Target, large ribosomal subunit protein uL24 from Bacillota: MAVLHYKKGDEVVVLSGKDKGRHGKIQKVLPKDNAVVIEGINLAKKHAKPTKANPQGGVIDKSLPMDISKVMVICSGCNKPTRIRRDRAVDGALVRICRHCGRTLD

Starting nanobody, numbered sequentially along the chain: EVQLQESGGGLVQAGGSLRLSCAASGSINDLNVMGWYRQAPGKQREVVAVIYGDGWANYVDSVKGRFTISRDNAKNTVYLQMNSLKPEDTAVYYCNVMSILNLDEEEWGKGTLVTVSS

Predicted starting complex, target first:
Amino acid sequence: MAVLHYKKGDEVVVLSGKDKGRHGKIQKVLPKDNAVVIEGINLAKKHAKPTKANPQGGVIDKSLPMDISKVMVICSGCNKPTRIRRDRAVDGALVRICRHCGRTLD
Amino acid sequence: EVQLQESGGGLVQAGGSLRLSCAASGSINDLNVMGWYRQAPGKQREVVAVIYGDGWANYVDSVKGRFTISRDNAKNTVYLQMNSLKPEDTAVYYCNVMSILNLDEEEWGKGTLVTVSS
Repeated sequence: MAVLHYKKGDEVVVLSGKDKGRHGKIQKVLPKDNAVVIEGINLAKKHAKPTKANPQGGVIDKSLPMDISKVMVICSGCNKPTRIRRDRAVDGALVRICRHCGRTLD
Repeated sequence: EVQLQESGGGLVQAGGSLRLSCAASGSINDLNVMGWYRQAPGKQREVVAVIYGDGWANYVDSVKGRFTISRDNAKNTVYLQMNSLKPEDTAVYYCNVMSILNLDEEEWGKGTLVTVSS
């Protein structure tokens, strides 16, 4: 499943929509929705009730899920956006390989 | 087809500074990722710094804190400010541009030589 190529903490670049060209860090992966939530990306206004953390309430920004087809991982090794290839490491674990430079992303 | 022209290279003493520029012949926008790479004699070309459309940049560890990449989309230009230069920074420096929508749309400059003497 392609969504399993993405992990919390991955740096990504947005390929389409209002945030295209922007980068962000994945906050969570939503496998059932084939989507990710990216810090500071796909923001929507949400009317919040008062809480201990925000006692006045009001309008806040919340990052909404984005389909994985709208993002691309940035390789930590070569710093380029890349599609991911999965392979097995020597110990049998699945690892993610940058298709551009061939380095592991894990 | 975009063509890239680097400038600003030269000979400098260790500890010195240089600023590289790379002008593109066509429009550069937020869907372009731009970068600087270098190749020392007898070595493979390596990434130095990459900058994304929103201004986010990342660097190879050996240059962090010494080099700064920046871009000016209105001038279709990317820059590399190189401070505290070391002899091991000696290399031909290449400019690169690619599209996030089509990774095959990648172009390279012809390079500019930076020589750092001790």

All structures and outcomes here were computed rather than measured, and real binding may differ.

## Trial 1: Asp54→Ile/Leu101→Gly

In the binder's CDR2, Asp54 lay against target Arg22 and hydrogen-bonded to the backbone and side chain of His23. Leu101 in CDR3 only grazed target Leu15. Replacing both was predicted to weaken binding greatly. Ile54 touched target Gly21 and Arg22, Gly101 made no stable contact, and binder Asn58 lost its hydrogen bond to target Asn79. Isoleucine's side chain cannot hydrogen-bond, which may explain part of the loss.

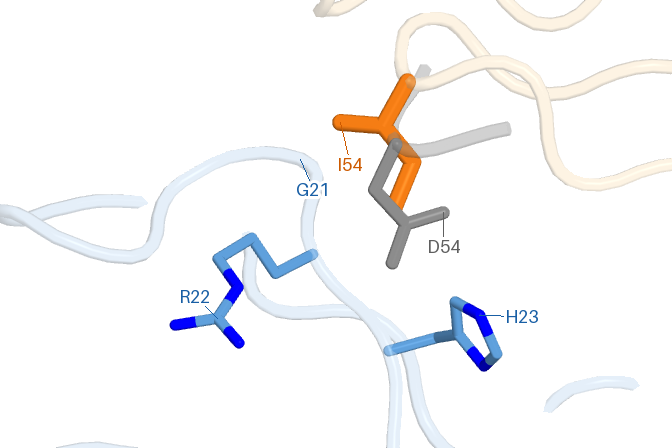
Asp54→Ile, with the old side chain in gray, the new one in orange and target Gly21, Arg22 and His23 in blue. Dashes in these pictures mark polar contacts in a single prediction; the discussion ignores those that don't recur across predictions.

## Trial 2: Tyr52→Asn/Asp54→Asn/Glu106→Arg

Tyr52 in CDR2 covered target Val13, Ile74 and Pro81 and hydrogen-bonded to the Asn79 backbone. Asp54 held target His23, and Glu106 in CDR3 formed a salt bridge with target Lys80. Predicted binding weakened sharply, and the nanobody could not be placed reliably. Removing the ring and putting a positive charge near Lys80 were both plausible causes.

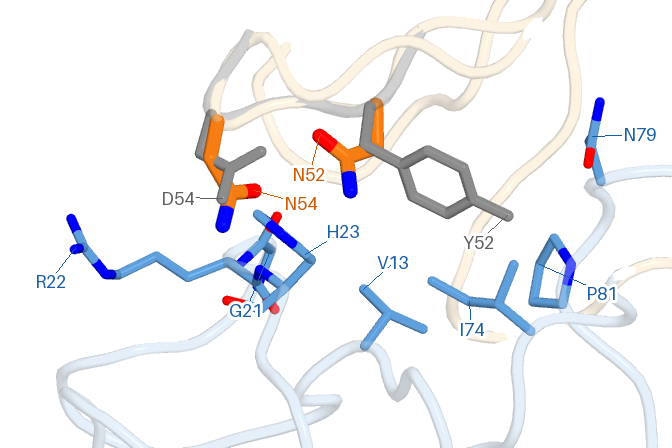
Tyr52→Asn/Asp54→Asn laid onto the earlier pose, with target Val13, His23, Ile74 and Pro81.

## Trial 3: Leu31→Asp/Leu101→Phe

Leu31 in CDR1 rested on target Lys20, while Leu101 brushed target Leu15. The pair of replacements was predicted to weaken binding severely. No dependable binding mode emerged, so contacts could not explain the result, although aspartate might in principle have paired with the lysine.

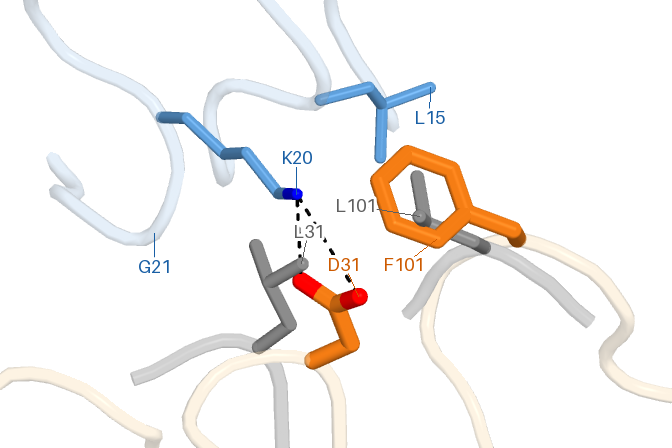
Leu31→Asp/Leu101→Phe with target Leu15, Lys20 and Gly21.

## Trial 4: Val50→Thr/Met98→Tyr

Val50 in CDR2 touched target Asn79, and Met98 in CDR3 lay across target Lys80 and Pro81. These replacements were predicted to strengthen binding, and both entered the running best. Thr50 added a hydrogen bond to Asn79. Tyr98 kept methionine's partners, though framework Tyr37 left Lys80. A hydroxyl on a valine-sized residue probably suited the asparagine amide, and a flat ring may have suited the proline, but the effects were not separated.

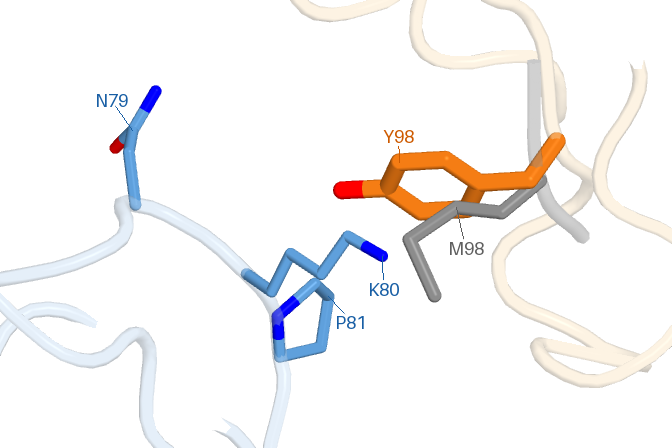
Met98→Tyr with target Asn79, Lys80 and Pro81.

## Trial 5: Tyr52→Asp/Ile100→Arg

Binder Tyr52 sat on target Val13, Ile74 and Pro81, and Ile100 in CDR3 met target Val13 and Leu15. Modelled binding was much weaker than for the running best. Asp52 merely skimmed target His23, while Arg100 reached Val13 and Pro81. Some contacts formed elsewhere, but binder Asp54 lost its bond to the His23 backbone. Charged groups probably suited this nonpolar patch poorly.

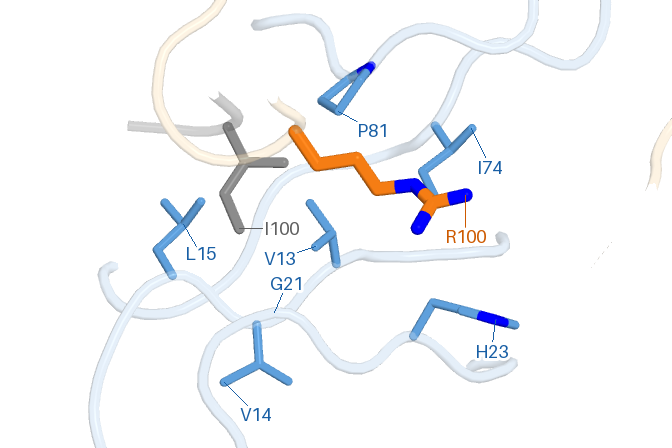
Ile100→Arg with target Val13, Leu15 and Pro81.

## Trial 6: Asp54→Asn

Binder Asp54 leaned on target Arg22 and bonded to the His23 backbone and side chain. Exchanging its carboxylate for an amide was predicted to weaken binding greatly. Asn54 kept only the side-chain bond, and binder Tyr52, Ile100 and Leu103 each lost some packing. Since size hardly changed, the negative charge near Arg22 or the backbone bond probably mattered.

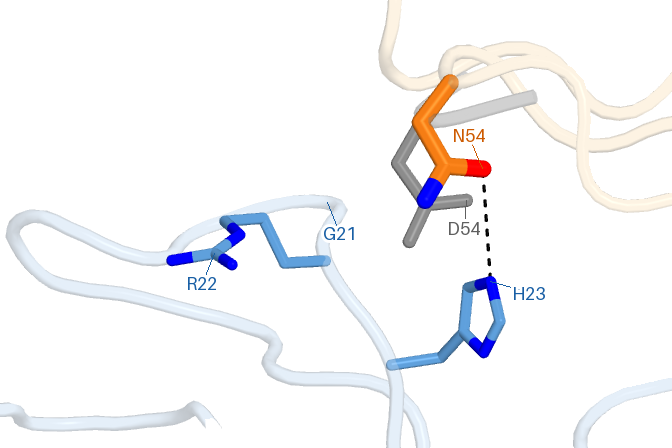
Asp54→Asn beside target Gly21, Arg22 and His23.

## Trial 7: Tyr52→Leu

Binder Tyr52 combined packing against target Val13, Ile74 and Pro81 with a hydrogen bond to the Asn79 backbone. With leucine there, predicted binding was far weaker, and the complex had no trustworthy arrangement. Hydrophobicity alone apparently could not substitute for tyrosine's shape and hydroxyl.

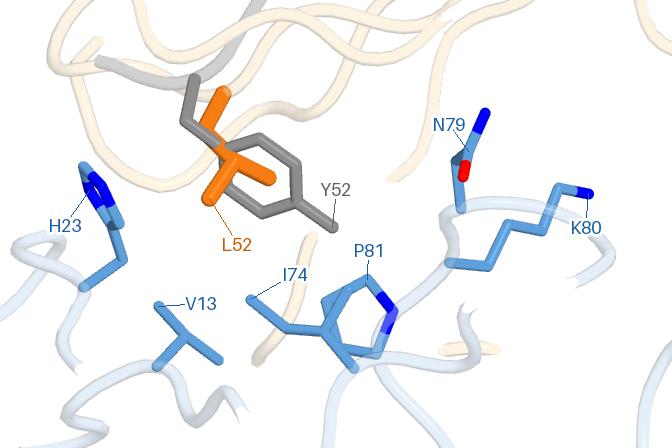
Tyr52→Leu with target Val13, Ile74, Asn79 and Pro81.

## Trial 8: Leu103→Ile

In the running best, Leu103 in CDR3 contacted target Met72, Pro81 and His100. Its isomer was predicted to strengthen binding and was carried forward. Ile103 stayed on Met72 and Pro81 but left His100, so the contacts did not explain the gain. Branching nearer the backbone may have fitted this nonpolar surface better.

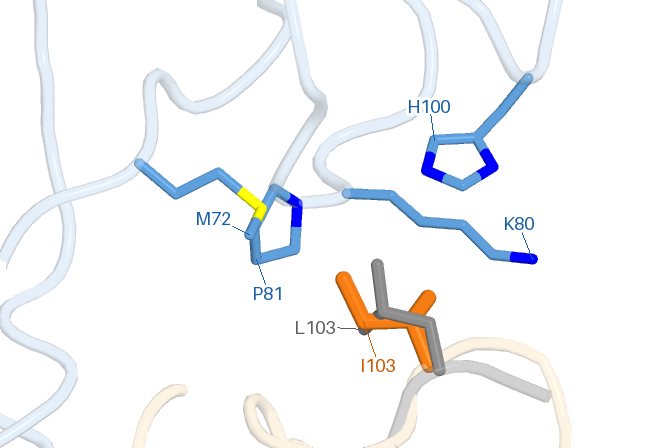
Leu103→Ile with target Met72, Pro81 and His100.

## Trial 9: Tyr52→Glu/Leu101→Trp

Binder Tyr52 occupied the target patch around Ile74, and Leu101 now rested on target Leu15. Changing both weakened computed binding drastically and left the nanobody's position uncertain. A carboxylate on the nonpolar patch was a likely liability, though tryptophan's bulk could also have contributed.

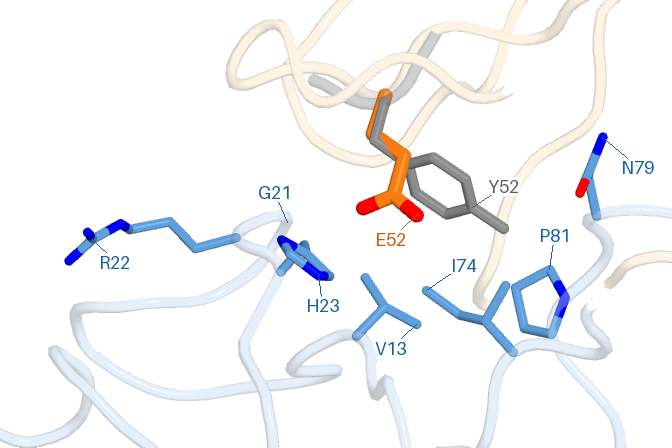
Tyr52→Glu laid onto the earlier pose, with target Val13, Ile74, Asn79 and Pro81.

## Trial 10: Leu31→Asn/Thr50→Leu/Ile100→Ala

Binder Leu31 touched target Lys20, Thr50 touched target Asn79, and Ile100 spanned target Val13 and Leu15. Together the replacements were predicted to weaken binding greatly. No reliable complex remained to inspect. Lost nonpolar surface at positions 31 and 100, or crowding at 50, could have been responsible.

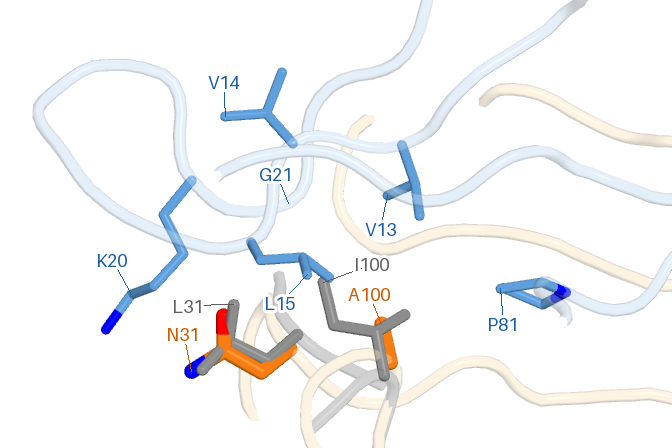
Leu31→Asn/Ile100→Ala with target Val13, Leu15 and Lys20.

## Trial 11: Tyr52→Asp/Tyr59→Glu/Leu101→Gly

Binder Tyr52 covered target Val13, Ile74 and Pro81, Tyr59 in CDR2 had no lasting target contact, and Leu101 met target Leu15. Binding was expected to be far weaker. The nanobody shifted, leaving Asp52 just brushing target Gly21 and neither Glu59 nor Gly101 engaged. Binder Asp54 also lost its bond to the target His23 backbone, suggesting that Tyr52 may have helped position its neighbors.

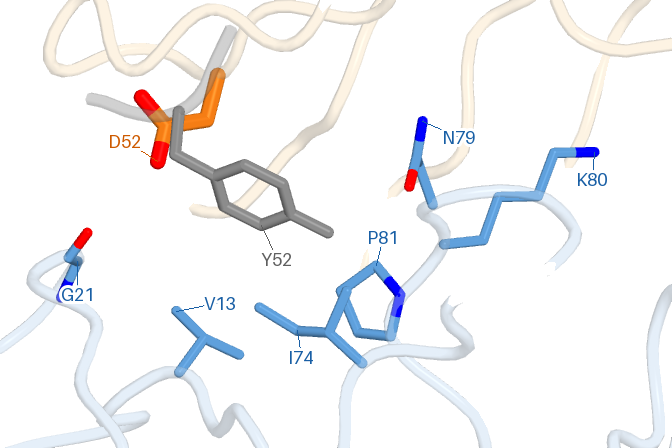
Tyr52→Asp with target Val13, Gly21, Ile74 and Pro81.

## Trial 12: Asp54→Gly

Binder Asp54 lay along target Arg22 and bonded to the His23 backbone. Removing its side chain was predicted to weaken binding sharply. Gly54 found no stable partner, and binder Thr50 came away from target Asn79. As with isoleucine and asparagine, the missing charge and backbone bond were the likely cost.

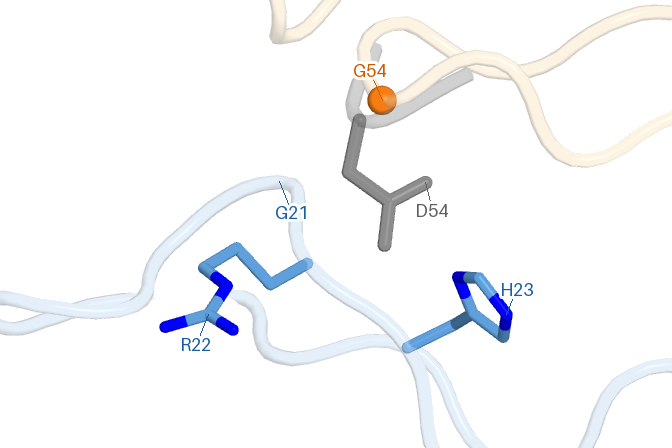
Asp54→Gly with target Gly21, Arg22 and His23.

## Trial 13: Ile100→Thr/Leu101→Pro

Both CDR3 residues touched target Leu15, and Ile100 also reached target Val13. The prediction was for much weaker binding. Thr100 contacted target Pro81 instead, Pro101 met target Leu15 and Met72, and binder Ile103 lost Pro81. New hydrogen bonds from binder Tyr37 and Tyr98 did not compensate. A smaller, polar residue beside a rigid proline probably rearranged the loop's packing.

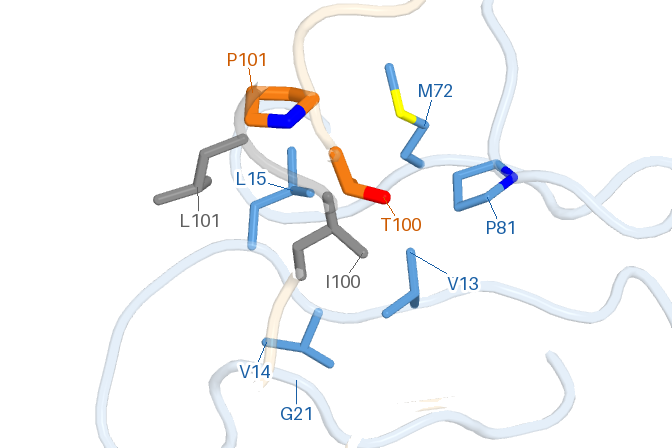
Ile100→Thr/Leu101→Pro with target Val13, Leu15, Met72 and Pro81.

## Trial 14: Leu31→Ile/Tyr98→Ile

Binder Leu31 sat against target Lys20, and Tyr98 against target Lys80 and Pro81. Isoleucine at both sites was predicted to weaken binding. Ile31 retained Lys20, but Ile98 kept only Pro81, and framework Tyr37 returned to Lys80. The shorter reach at position 98 was a possible cause, though an effect at 31 could not be excluded.

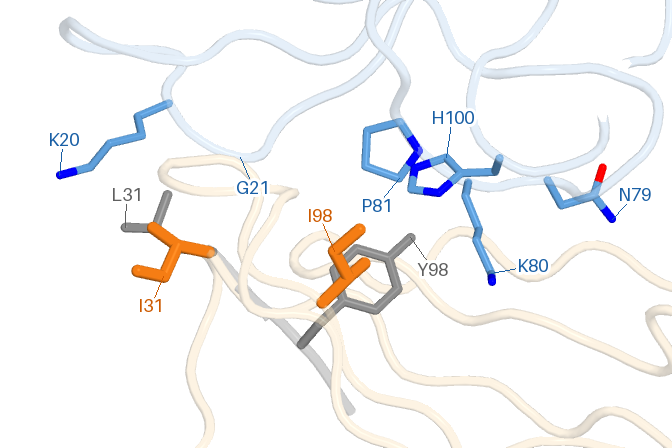
Leu31→Ile/Tyr98→Ile with target Lys20, Lys80 and Pro81.

## Trial 15: Leu31→Arg

Binder Leu31 had target Lys20 as its partner. Arginine weakened predicted binding by a wide margin. It held no persistent target contact, plausibly because its positive charge kept it away from the lysine.

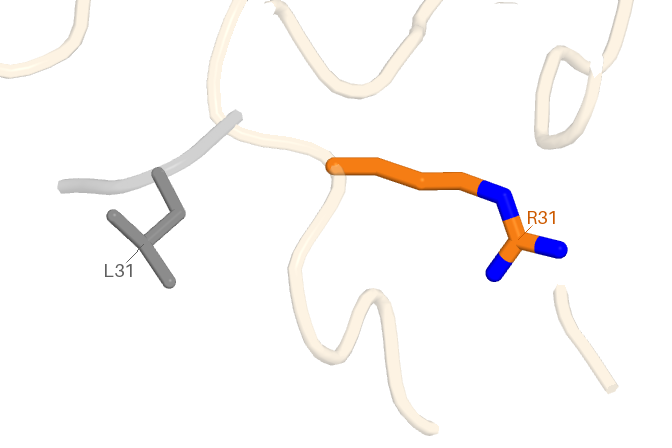
Leu31→Arg with the old binder laid onto the new pose and no target residue near enough to draw.

## Trial 16: Leu31→Phe

The same leucine, lying on target Lys20, was exchanged for an aromatic residue. Modelled binding weakened greatly. Phe31 kept Lys20 and added target Gly21, while binder Leu101 lost target Leu15. These contacts did not explain so large a drop, though the site may have been sensitive to shape.

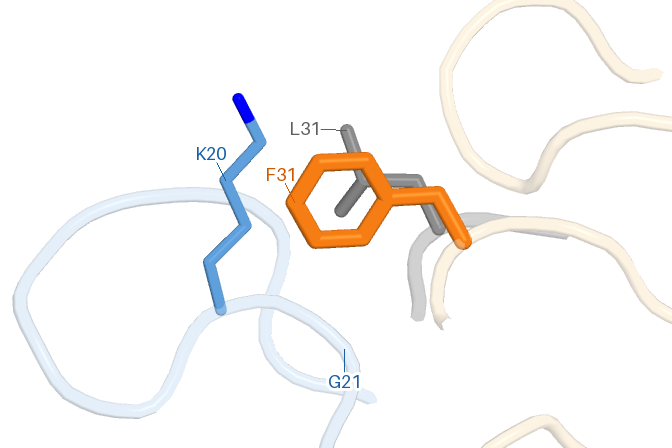
Leu31→Phe beside target Lys20 and Gly21.

## Trial 17: Asp30→Ile/Asn58→Arg/Tyr59→Asp

Asp30 in CDR1 grazed target Gly21, Asn58 in CDR2 touched target Asn79, and Tyr59 had no regular partner. The combination was predicted to strengthen binding and became the running best. Ile30 settled on Gly21, while Arg58 lay along target Ser76 and Asn79 and hydrogen-bonded to the Cys75 backbone. Asp59 stayed unengaged. Binder Thr50 regained a hydrogen bond to Asn79 that had lapsed, and Leu101 left target Leu15. Arginine's reach and isoleucine's packing may both have helped, but no replacement was tested alone.

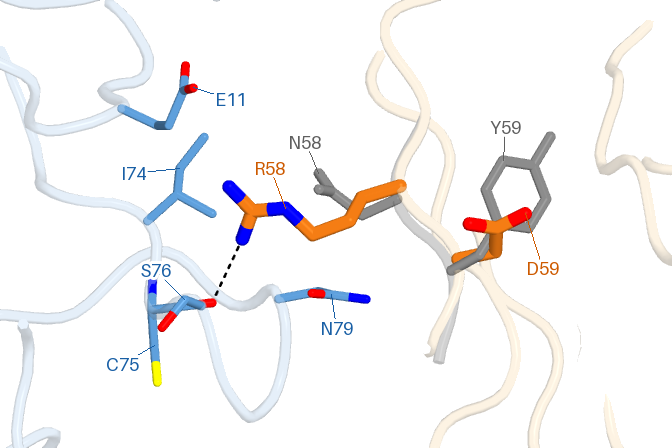
Asn58→Arg/Tyr59→Asp with target Cys75, Ser76 and Asn79.

## Trial 18: Thr50→Ile/Tyr52→Trp

Binder Thr50 bonded to the side chain of target Asn79, and Tyr52 to its backbone. The bulkier pair was predicted to weaken binding severely. Trp52 still covered target Val13, Ile74 and Pro81, but neither new residue bonded to Asn79, which Ile50 scarcely reached. Binder Asp54 and Arg58 traded their bonds to the target backbone for side-chain ones. Packing apparently could not make up for the disturbed polar network.

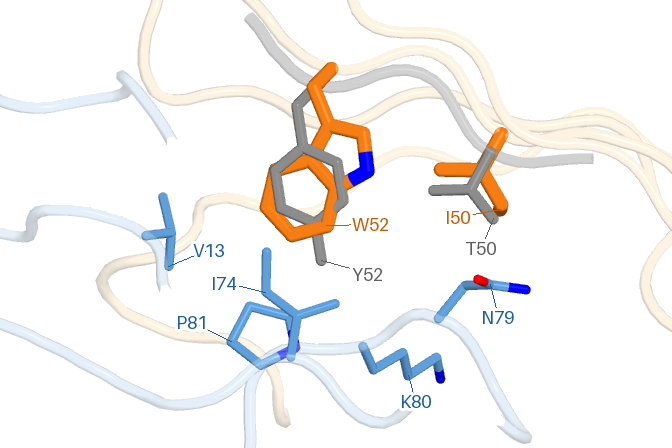
Thr50→Ile/Tyr52→Trp with target Val13, Ile74, Asn79 and Pro81.

## Trial 19: Ile103→Met

Binder Ile103 bridged target Met72 and Pro81. Predicted binding was weaker with methionine. Met103 kept only Pro81, although binder Asp54 gained a bond to the target His23 side chain. A flexible, unbranched chain probably filled this spot less well than compact isoleucine.

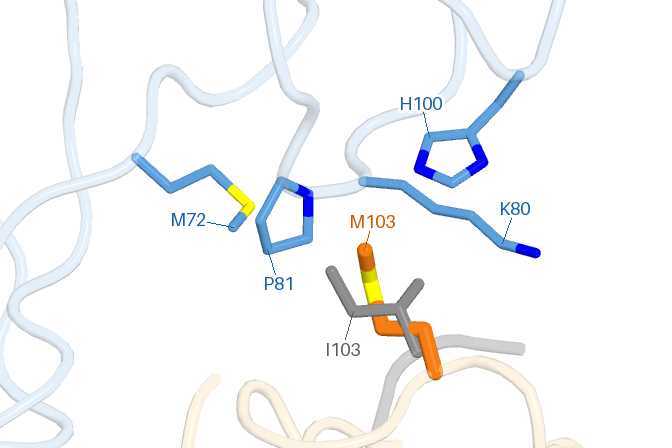
Ile103→Met with target Met72 and Pro81.

## Final design

The best design overall came from trial 17 and carried Asp30→Ile/Val50→Thr/Asn58→Arg/Tyr59→Asp/Met98→Tyr/Leu103→Ile. It was predicted to bind far more strongly than the starting nanobody, with a confidently modelled interface.

Final sequence: EVQLQESGGGLVQAGGSLRLSCAASGSINILNVMGWYRQAPGKQREVVATIYGDGWARDVDSVKGRFTISRDNAKNTVYLQMNSLKPEDTAVYYCNVYSILNIDEEEWGKGTLVTVSS

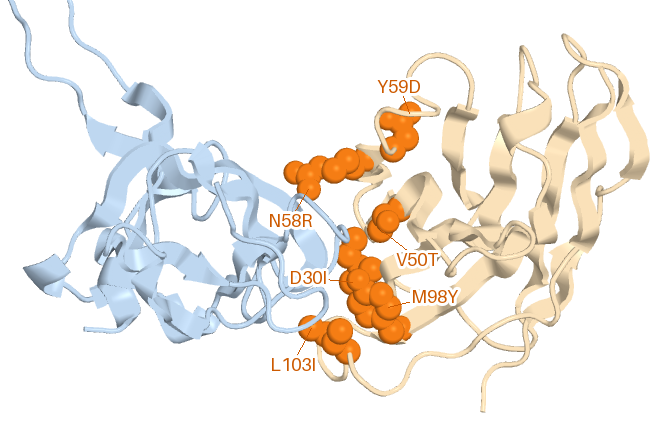
The final complex, with the target pale blue, the binder pale orange and side chains that differ from the start as orange spheres.

## What the predictions favored

The predictions favored a CDR2 that covered the nonpolar patch of target Val13, Ile74 and Pro81 while hydrogen-bonding to the nearby backbone. Binder Tyr52 did both, and Asp54 held the target's Arg22 and His23, where even asparagine was a poor substitute. Small, polar Thr50 at target Asn79 and long Arg58 at target Cys75 extended this network, though each arrived with other replacements.

Around that core, the preference was for closely fitted, largely nonpolar side chains: Leu31 on target Lys20, Ile100 on target Val13 and Leu15, Ile103 on target Met72 and Pro81, Tyr98 on target Lys80 and Pro81, and Ile30 on target Gly21. Of these positions, only 31 and 103 were varied alone. Binder Trp56, against target Glu11, His23 and Ile74, was never varied, and the salt bridge from Glu106 to target Lys80 was never tested in isolation.

The predictions argued against removing Asp54's carboxylate, replacing Tyr52, or putting charged or small residues on the nonpolar patch. Hydrophobic replacements also needed the proper shape, since phenylalanine at 31 and methionine at 103 each weakened predicted binding.